# Mutations in an antibody Fv modelled against an Acinetobacter DUF4123 protein

The antibody covered a largely helical surface of a DUF4123 domain-containing protein from Acinetobacter, where charged and polar side chains lay among a few aromatic and aliphatic ones. All structures and binding outcomes described here were computed, and none was measured in an assay.

Target sequence: MDILQLSKKISGEESKCNFFLLIDAAKNYTYMRHWLTLNYDRNIKYIGNLFDGTVDDSTPLEFSPLLLNLNKLNNQKFINELVIEENLGMFSILKTNLSNQELIKHFQPFLQAELPSGELALFRFYDPSVIKSLNRLLDKKNLDILLEPIDGWWYQEVSGDFKLLERI

Starting Fv: VH: QVQLQQPGAELVQPGTSVRLSCKASGYTFTFGYMHWVKQRPGQGLEWIGEIFPYSGVTNYNEKFKTKATLTVDKSSSTAYMQLSSLTSEDSAVYYCTRYDNRNGALDYWGQGTLVTVSA VL: DIQMTQSPASLSASVGETVTITCRASGNIDDELAWYQQKQGKSPQLLVYNADSLADGVPSRFSGSESGTQYSLKINSLQPEDFGSYYCQHSYNNPLTFGSGTKLELK

This is the structural model for those sequences.
Amino acid sequence: MDILQLSKKISGEESKCNFFLLIDAAKNYTYMRHWLTLNYDRNIKYIGNLFDGTVDDSTPLEFSPLLLNLNKLNNQKFINELVIEENLGMFSILKTNLSNQELIKHFQPFLQAELPSGELALFRFYDPSVIKSLNRLLDKKNLDILLEPIDGWWYQEVSGDFKLLERI
Amino acid sequence: QVQLQQPGAELVQPGTSVRLSCKASGYTFTFGYMHWVKQRPGQGLEWIGEIFPYSGVTNYNEKFKTKATLTVDKSSSTAYMQLSSLTSEDSAVYYCTRYDNRNGALDYWGQGTLVTVSA
Amino acid sequence: DIQMTQSPASLSASVGETVTITCRASGNIDDELAWYQQKQGKSPQLLVYNADSLADGVPSRFSGSESGTQYSLKINSLQPEDFGSYYCQHSYNNPLTFGSGTKLELK
């Protein structure tokens, strides 16, 4: 799986399936701040924020989990700017029939996890290093709910290689 | 102040190659695409291609894919375009120009290099 | 590839007149359309971006507009410095393409 190749392949094709790039922006927030400054306003309709309308919605965008609709991109210019060697391990790719807003609403209940103390904490399921362990971190009921509308989820390792999240 | 400095002219022989330079100043060279545009005498503008200096990723107009090669030297903030296998049809002014993501346009242009391919 | 059909190819006008130059895109380009001015022997200069936004330092007598896939550059009350060539260009996707140009000449 290659972000640039996939984006080029699906550009201009009618598809019943949507592909999204899930971005853990906080992993390189300095670069993401620059990239968002240059690209956000012109591309706001393609960029979703998982924190919108949640307790974390005051978080700056460069620290927020962002969702980019790859099907709707008209050119690859700002994707080429995003996918650089310093940003390896920040991304996962989602295949789903859901729209951007439907996918955000689906994910938002999973942003909170209850600690043994009873306190709520942010569950960083959008972090590729967490994604690879979802089978271990969630019980089967919650994992089935999370994955139900997701036809495929590829997480990027720090090497740049994508791995498919295996369903158990 | 954004400036793109190009040499004024190059006189070259058919069948040879030439490398055109474009030295950028007044902005962060690595974070914006550099584009190249051809204009034959008395004719319009043709887009050749673009390069993202940070990564070196290029995209070309298919018409120029085997004619032009875009590179950068990040340390000198200089973009290059090599034109190969020169013919009289390559005689033109070649501009480098900056793409500004905020406005989606080519907002600063070099003065152009006149390439003359003489028999 | 999206082609830009620009008209007219040439236009003669007097100082003080109002002129309009048009471009038609062969497909959807949203508002990702720019207009450039090129005076004889000089580099192009950006006039309008996003179809209707003036670049810095461009006089307010210039204006851009869009209707569907048709885009217009209007120049009110022409000044002597406005004569030259004008080009539209889309940046919606690759390849970027320019209109064939309009040469605006003093009548």

Residues are numbered sequentially along each chain, without an antibody numbering scheme. Each mutant was made from the current lead, initially the starting Fv, and compared with it.

## The heavy-chain aromatic contacts and their surroundings

The mutant with heavy-chain Phe31Leu + light-chain Asp30Glu was predicted to bind far less avidly than the current lead. Phe31 had rested against target Tyr31 and His34, and Asp30 had formed a salt bridge with target Lys45. The mutant could not be placed reliably on the target, and this pairing did not separate the loss of a ring from the lengthening of an acid.

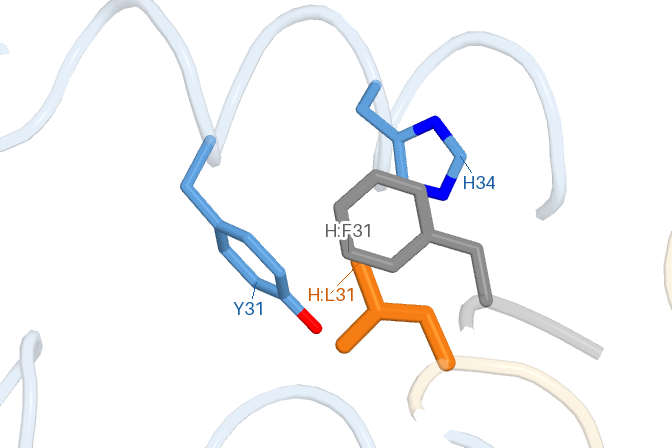
Heavy-chain Phe31Leu near target Tyr31 and His34, with the old side chain in gray, the new one in orange and target residues in blue. These views use one predicted model apiece and draw its polar contacts as dashes; a bond that most other predictions lack is treated as absent in the text.

When heavy-chain Phe52Leu + Arg102Lys were made, modelled binding was much worse. In the current lead, Phe52 lay against target Glu81 and Arg102 against target Leu38. Both replacements kept the general chemistry but removed a flat group, which may have mattered for packing. No dependable complex emerged to show which was responsible.

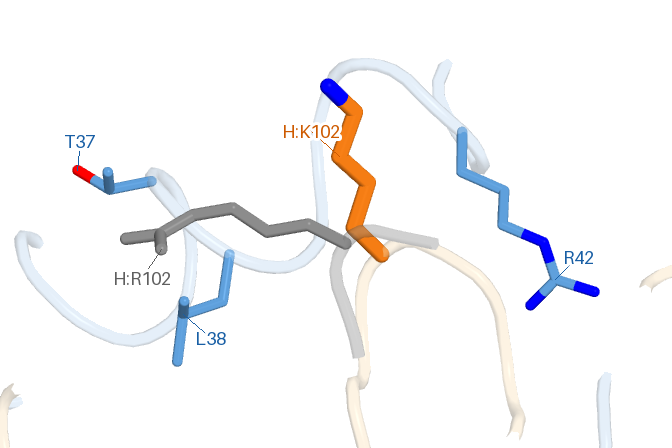
Heavy-chain Arg102Lys beside target Thr37, Leu38 and Arg42.

Heavy-chain Phe31His + Tyr33Gln appeared to leave predicted affinity lower. Tyr33 had packed against target Lys77 and Glu81 while hydrogen bonding to Asn80 and the Lys77 backbone. Glutamine can form hydrogen bonds but lacks the broad ring, and histidine offered target Tyr31 and His34 a smaller, more polar partner. The binding geometry became uncertain, and either mutation could have contributed.

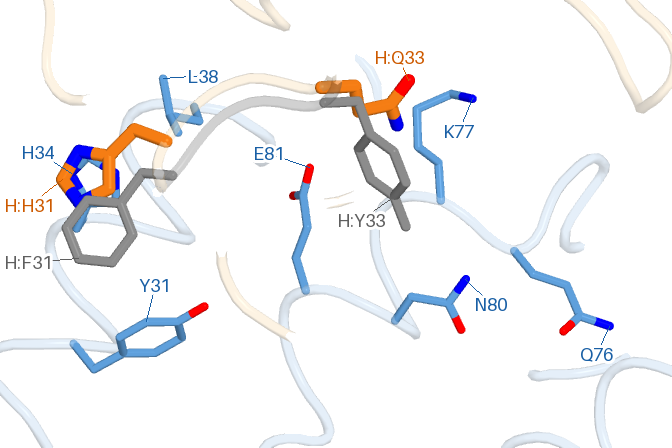
Heavy-chain Phe31His + Tyr33Gln laid onto the current lead's pose, with target Tyr31, His34, Lys77, Asn80 and Glu81 among the residues drawn.

According to the prediction, heavy-chain Tyr33Ser made the binder far worse at holding the target. No reliable pose was found. Serine kept a hydroxyl but was probably too short to reach target Asn80 or cover Lys77 and Glu81, suggesting that both the reach and the ring of tyrosine mattered.

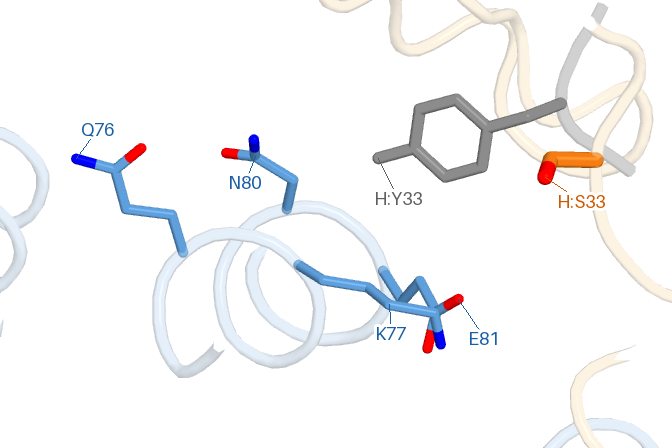
Heavy-chain Tyr33Ser near target Gln76, Lys77, Asn80 and Glu81.

When heavy-chain Phe31Leu was introduced alone, computed binding weakened sharply. The model again failed to settle on a complex, so this mutation was sufficient to account for the first mutant's result. Together with the histidine mutant, it suggested that target Tyr31 and His34 favored a broad, nonpolar ring.

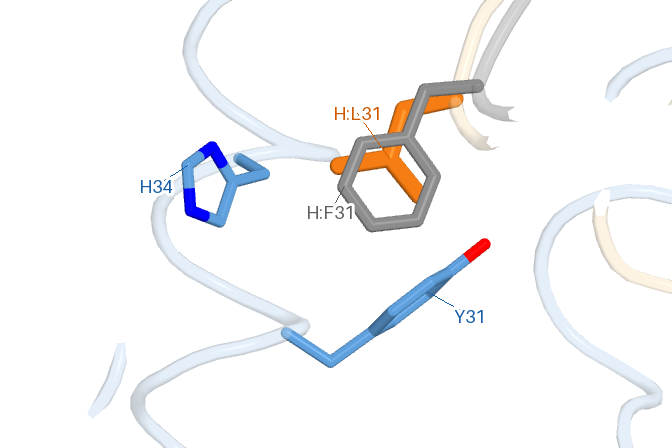
Heavy-chain Phe31Leu facing target Tyr31 and His34.

## Around target Arg42

Relative to the current lead, heavy-chain Gly104Glu was expected to bind far worse. Gly104, in CDR-H3, had only grazed target Arg42. An acid beside an arginine might look attractive, but the mutant had no well-defined pose. The loop may have lacked room for the side chain or needed a backbone shape that glycine permits.

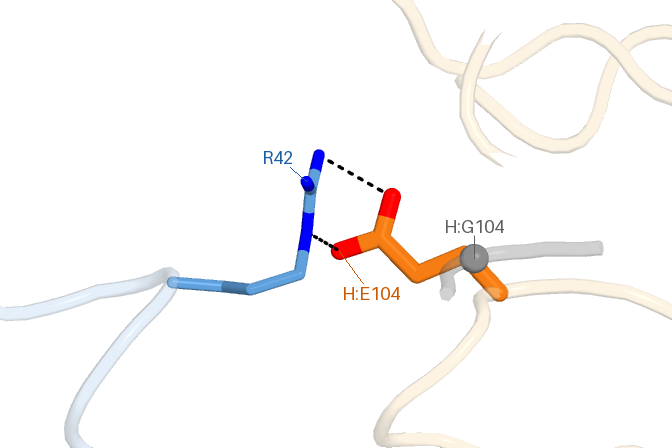
Heavy-chain Gly104Glu beside target Arg42.

The mutant with light-chain Glu32Gln was predicted to bind about as avidly as the current lead. The salt bridge from Glu32 to target Arg42 became a hydrogen bond from Gln32, so a neutral polar partner of the same length seemed adequate. None of the mutations so far was retained, and the starting Fv remained the current lead.

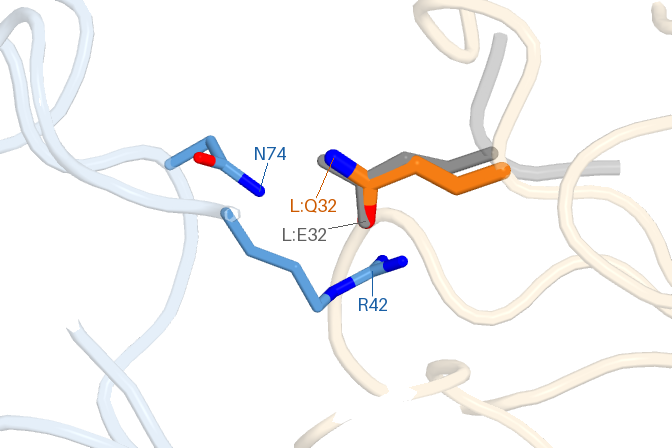
Light-chain Glu32Gln near target Arg42 and Asn74.

## From target Lys77 to the Glu86 loop

When heavy-chain Val57Ile + light-chain Asn94Asp were made, modelled binding was better. Ile57 packed against target Asn80 as valine had, while Asp94 turned a marginal contact with target Lys77 into a salt bridge. Elsewhere, target Arg42 gained a hydrogen bond from heavy-chain Tyr99 and lost one from light-chain Asn50. The new charge pair was a plausible source of the gain, although neither mutation was tested alone. Both were carried forward.

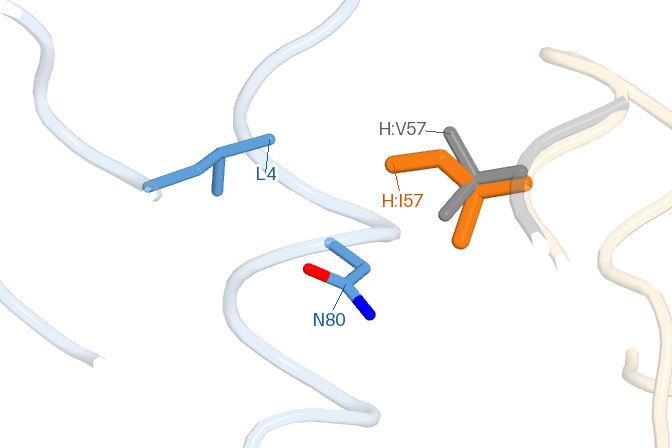
Heavy-chain Val57Ile near target Leu4 and Asn80.

Heavy-chain Tyr54Arg appeared to leave predicted affinity higher. Tyr54 had lain against target Ile84 and Glu86, with a hydrogen bond to the latter. Arg54 instead formed a salt bridge with Glu86 and packed against target Tyr31. Its long, positively charged side chain apparently suited a site with both an acid and a ring, enough to offset the lost Ile84 contact. This mutant became the current lead.

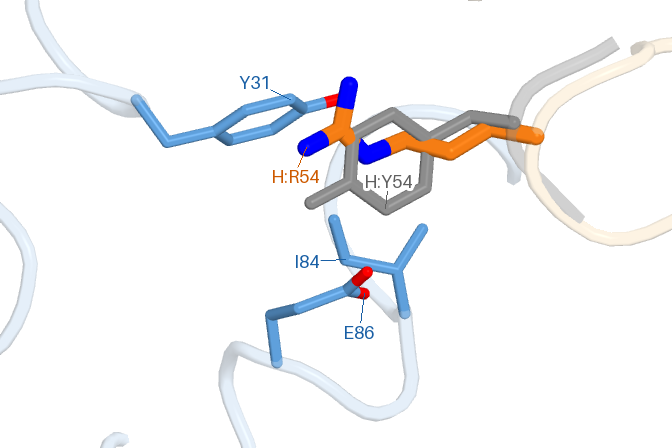
Heavy-chain Tyr54Arg among target Tyr31, Ile84 and Glu86.

## The central contacts with target Leu38 and Lys77

According to the prediction, heavy-chain Tyr99Glu + Asn103Gly made the binder much worse at holding the target. Tyr99 had packed against target Lys77, whereas Asn103 had only brushed target Arg42. The mutant could not be positioned with confidence. Charge complementarity may have been a poor substitute for ring packing, or the added glycine may have loosened CDR-H3.

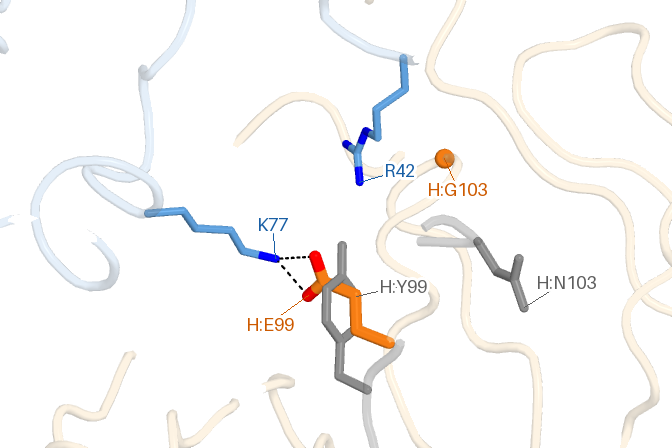
Heavy-chain Tyr99Glu + Asn103Gly near target Arg42 and Lys77.

When heavy-chain Gly32Tyr + light-chain Tyr92Trp were introduced, computed binding improved. Gly32 had scarcely reached target Glu81, but the new tyrosine packed against target Leu38, plausibly covering more of that hydrophobic side chain. Trp92 preserved the packing and the backbone hydrogen bond that Tyr92 had made with target Asn74. The contacts pointed toward position 32, but the two contributions were not separated. Both mutations entered the current lead.

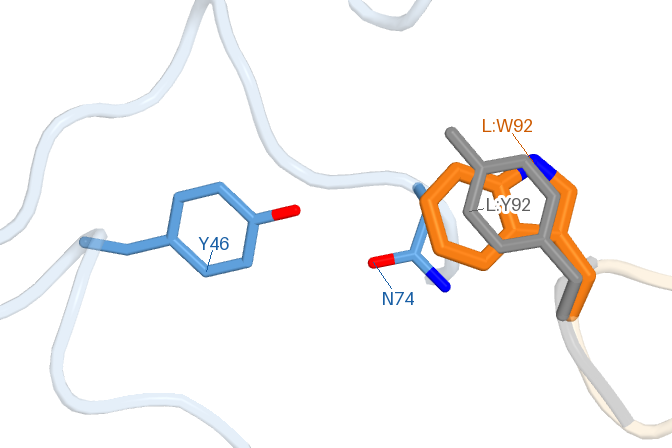
Light-chain Tyr92Trp near target Tyr46 and Asn74.

Relative to the current lead, heavy-chain Tyr99Phe + Arg102Lys was expected to bind worse. Phe99 still lay against target Lys77, and Lys102 kept both the packing and the backbone-to-backbone hydrogen bond with target Leu38. Heavy-chain Glu50, however, no longer packed against Lys77. Removing the tyrosine hydroxyl or the guanidinium group may have shifted the local fit, but the contacts explained the decline only in part. The pair was not kept.

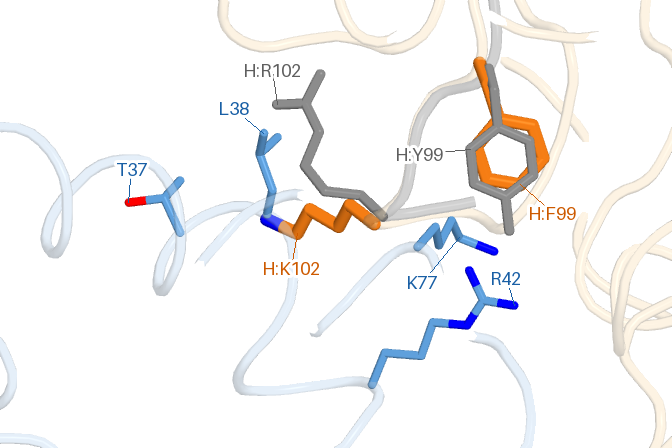
Heavy-chain Tyr99Phe + Arg102Lys with target Thr37, Leu38, Arg42 and Lys77.

The mutant with heavy-chain Phe52Glu + light-chain Leu96Asp was predicted to bind far less avidly than the current lead, and it was set aside. No trustworthy pose was obtained. Phe52 had packed against target Glu81, so an acid there could have added repulsion to the loss of the ring, which was also missing in the earlier leucine mutant. Leu96 had been only just in contact with target Lys77, and aspartate may have put a charge in a poorly solvated place. Neither effect was isolated.

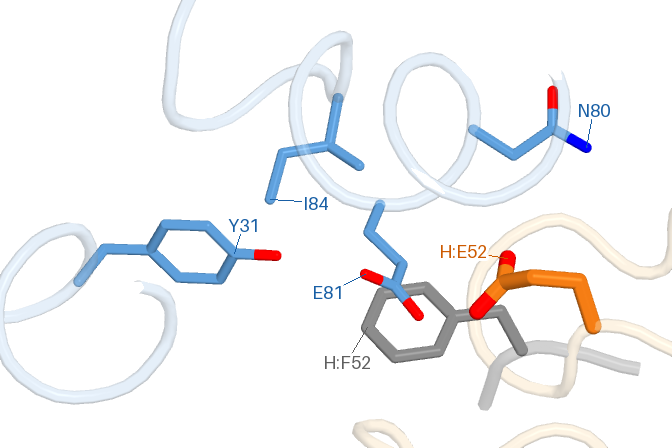
Heavy-chain Phe52Glu near target Tyr31, Asn80, Glu81 and Ile84.

When heavy-chain Tyr99Trp + light-chain Asp30Glu were made, modelled binding was worse. Trp99 still packed against target Lys77, but Glu30 lost the salt bridge to target Lys45 and found no stable replacement. Lys77 also lost its packing with heavy-chain Glu50 and its salt bridge with light-chain Asp94, and the backbone hydrogen bond from heavy-chain Asn101 to target Arg42 disappeared. The larger ring may have displaced its neighbours, and the longer acid may have fitted Lys45 poorly. The current lead was unchanged.

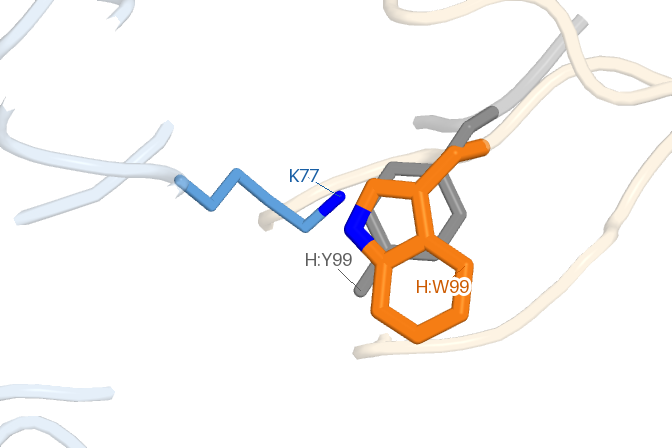
Heavy-chain Tyr99Trp against target Lys77.

## The margin at target Ile84

Heavy-chain Ser55Ala appeared to leave predicted affinity about where it was. Both serine and alanine made only glancing contact with target Ile84, suggesting that the hydroxyl contributed little. The mutation was not adopted.

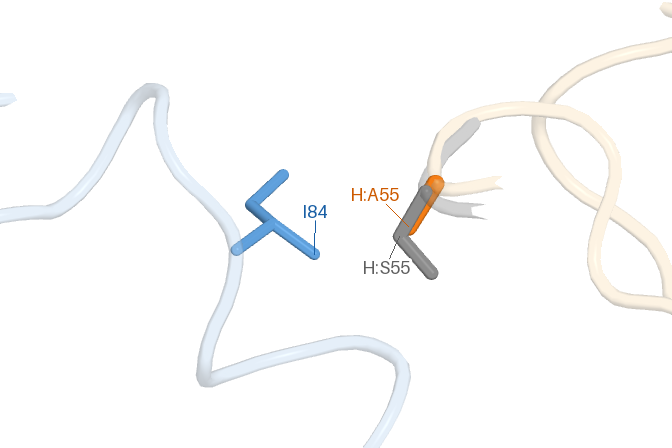
Heavy-chain Ser55Ala beside target Ile84.

## The resulting interface

The best design carried heavy-chain Gly32Tyr + Tyr54Arg + Val57Ile and light-chain Tyr92Trp + Asn94Asp. It was predicted to bind far better than the starting Fv, and its interface was modelled with confidence.

Final Fv: VH: QVQLQQPGAELVQPGTSVRLSCKASGYTFTFYYMHWVKQRPGQGLEWIGEIFPRSGITNYNEKFKTKATLTVDKSSSTAYMQLSSLTSEDSAVYYCTRYDNRNGALDYWGQGTLVTVSA VL: DIQMTQSPASLSASVGETVTITCRASGNIDDELAWYQQKQGKSPQLLVYNADSLADGVPSRFSGSESGTQYSLKINSLQPEDFGSYYCQHSWNDPLTFGSGTKLELK

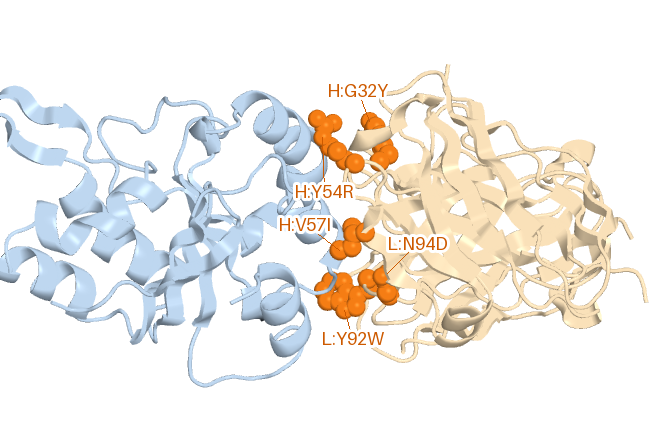
The final complex, with the target in pale blue, the binder in pale orange and side chains that differ from the start as orange spheres.

The predictions favored a core of heavy-chain rings: Phe31 against target Tyr31 and His34, Tyr33 against Lys77, Asn80 and Glu81, Phe52 against Glu81, and Tyr99 against Lys77. The support was most direct at positions 31 and 33, where single mutations were tested. Target Leu38 was covered by heavy-chain Tyr32, Asn101 and Arg102, and Asn101, which was never varied, also hydrogen bonded to target Asn39, Arg42 and Glu81. Heavy-chain Ile57 and light-chain Trp92 supplied packing against target Asn80 and Asn74, respectively.

Around this core, the models favored complementary charges: heavy-chain Arg54 for target Glu86, heavy-chain Glu50 and light-chain Asp94 for target Lys77, and the short light-chain Asp30 for target Lys45. Target Arg42 accepted either an acid or an amide at light-chain position 32, and heavy-chain position 55 tolerated serine or alanine.

The predictions argued against replacing the core rings, even with similar residues, and against assuming that a nearby positive charge on the target would welcome any acid. Glutamate in place of heavy-chain Gly104 was strongly disfavored, as were the pairs that placed acids at heavy-chain positions 52 or 99 or light-chain position 96.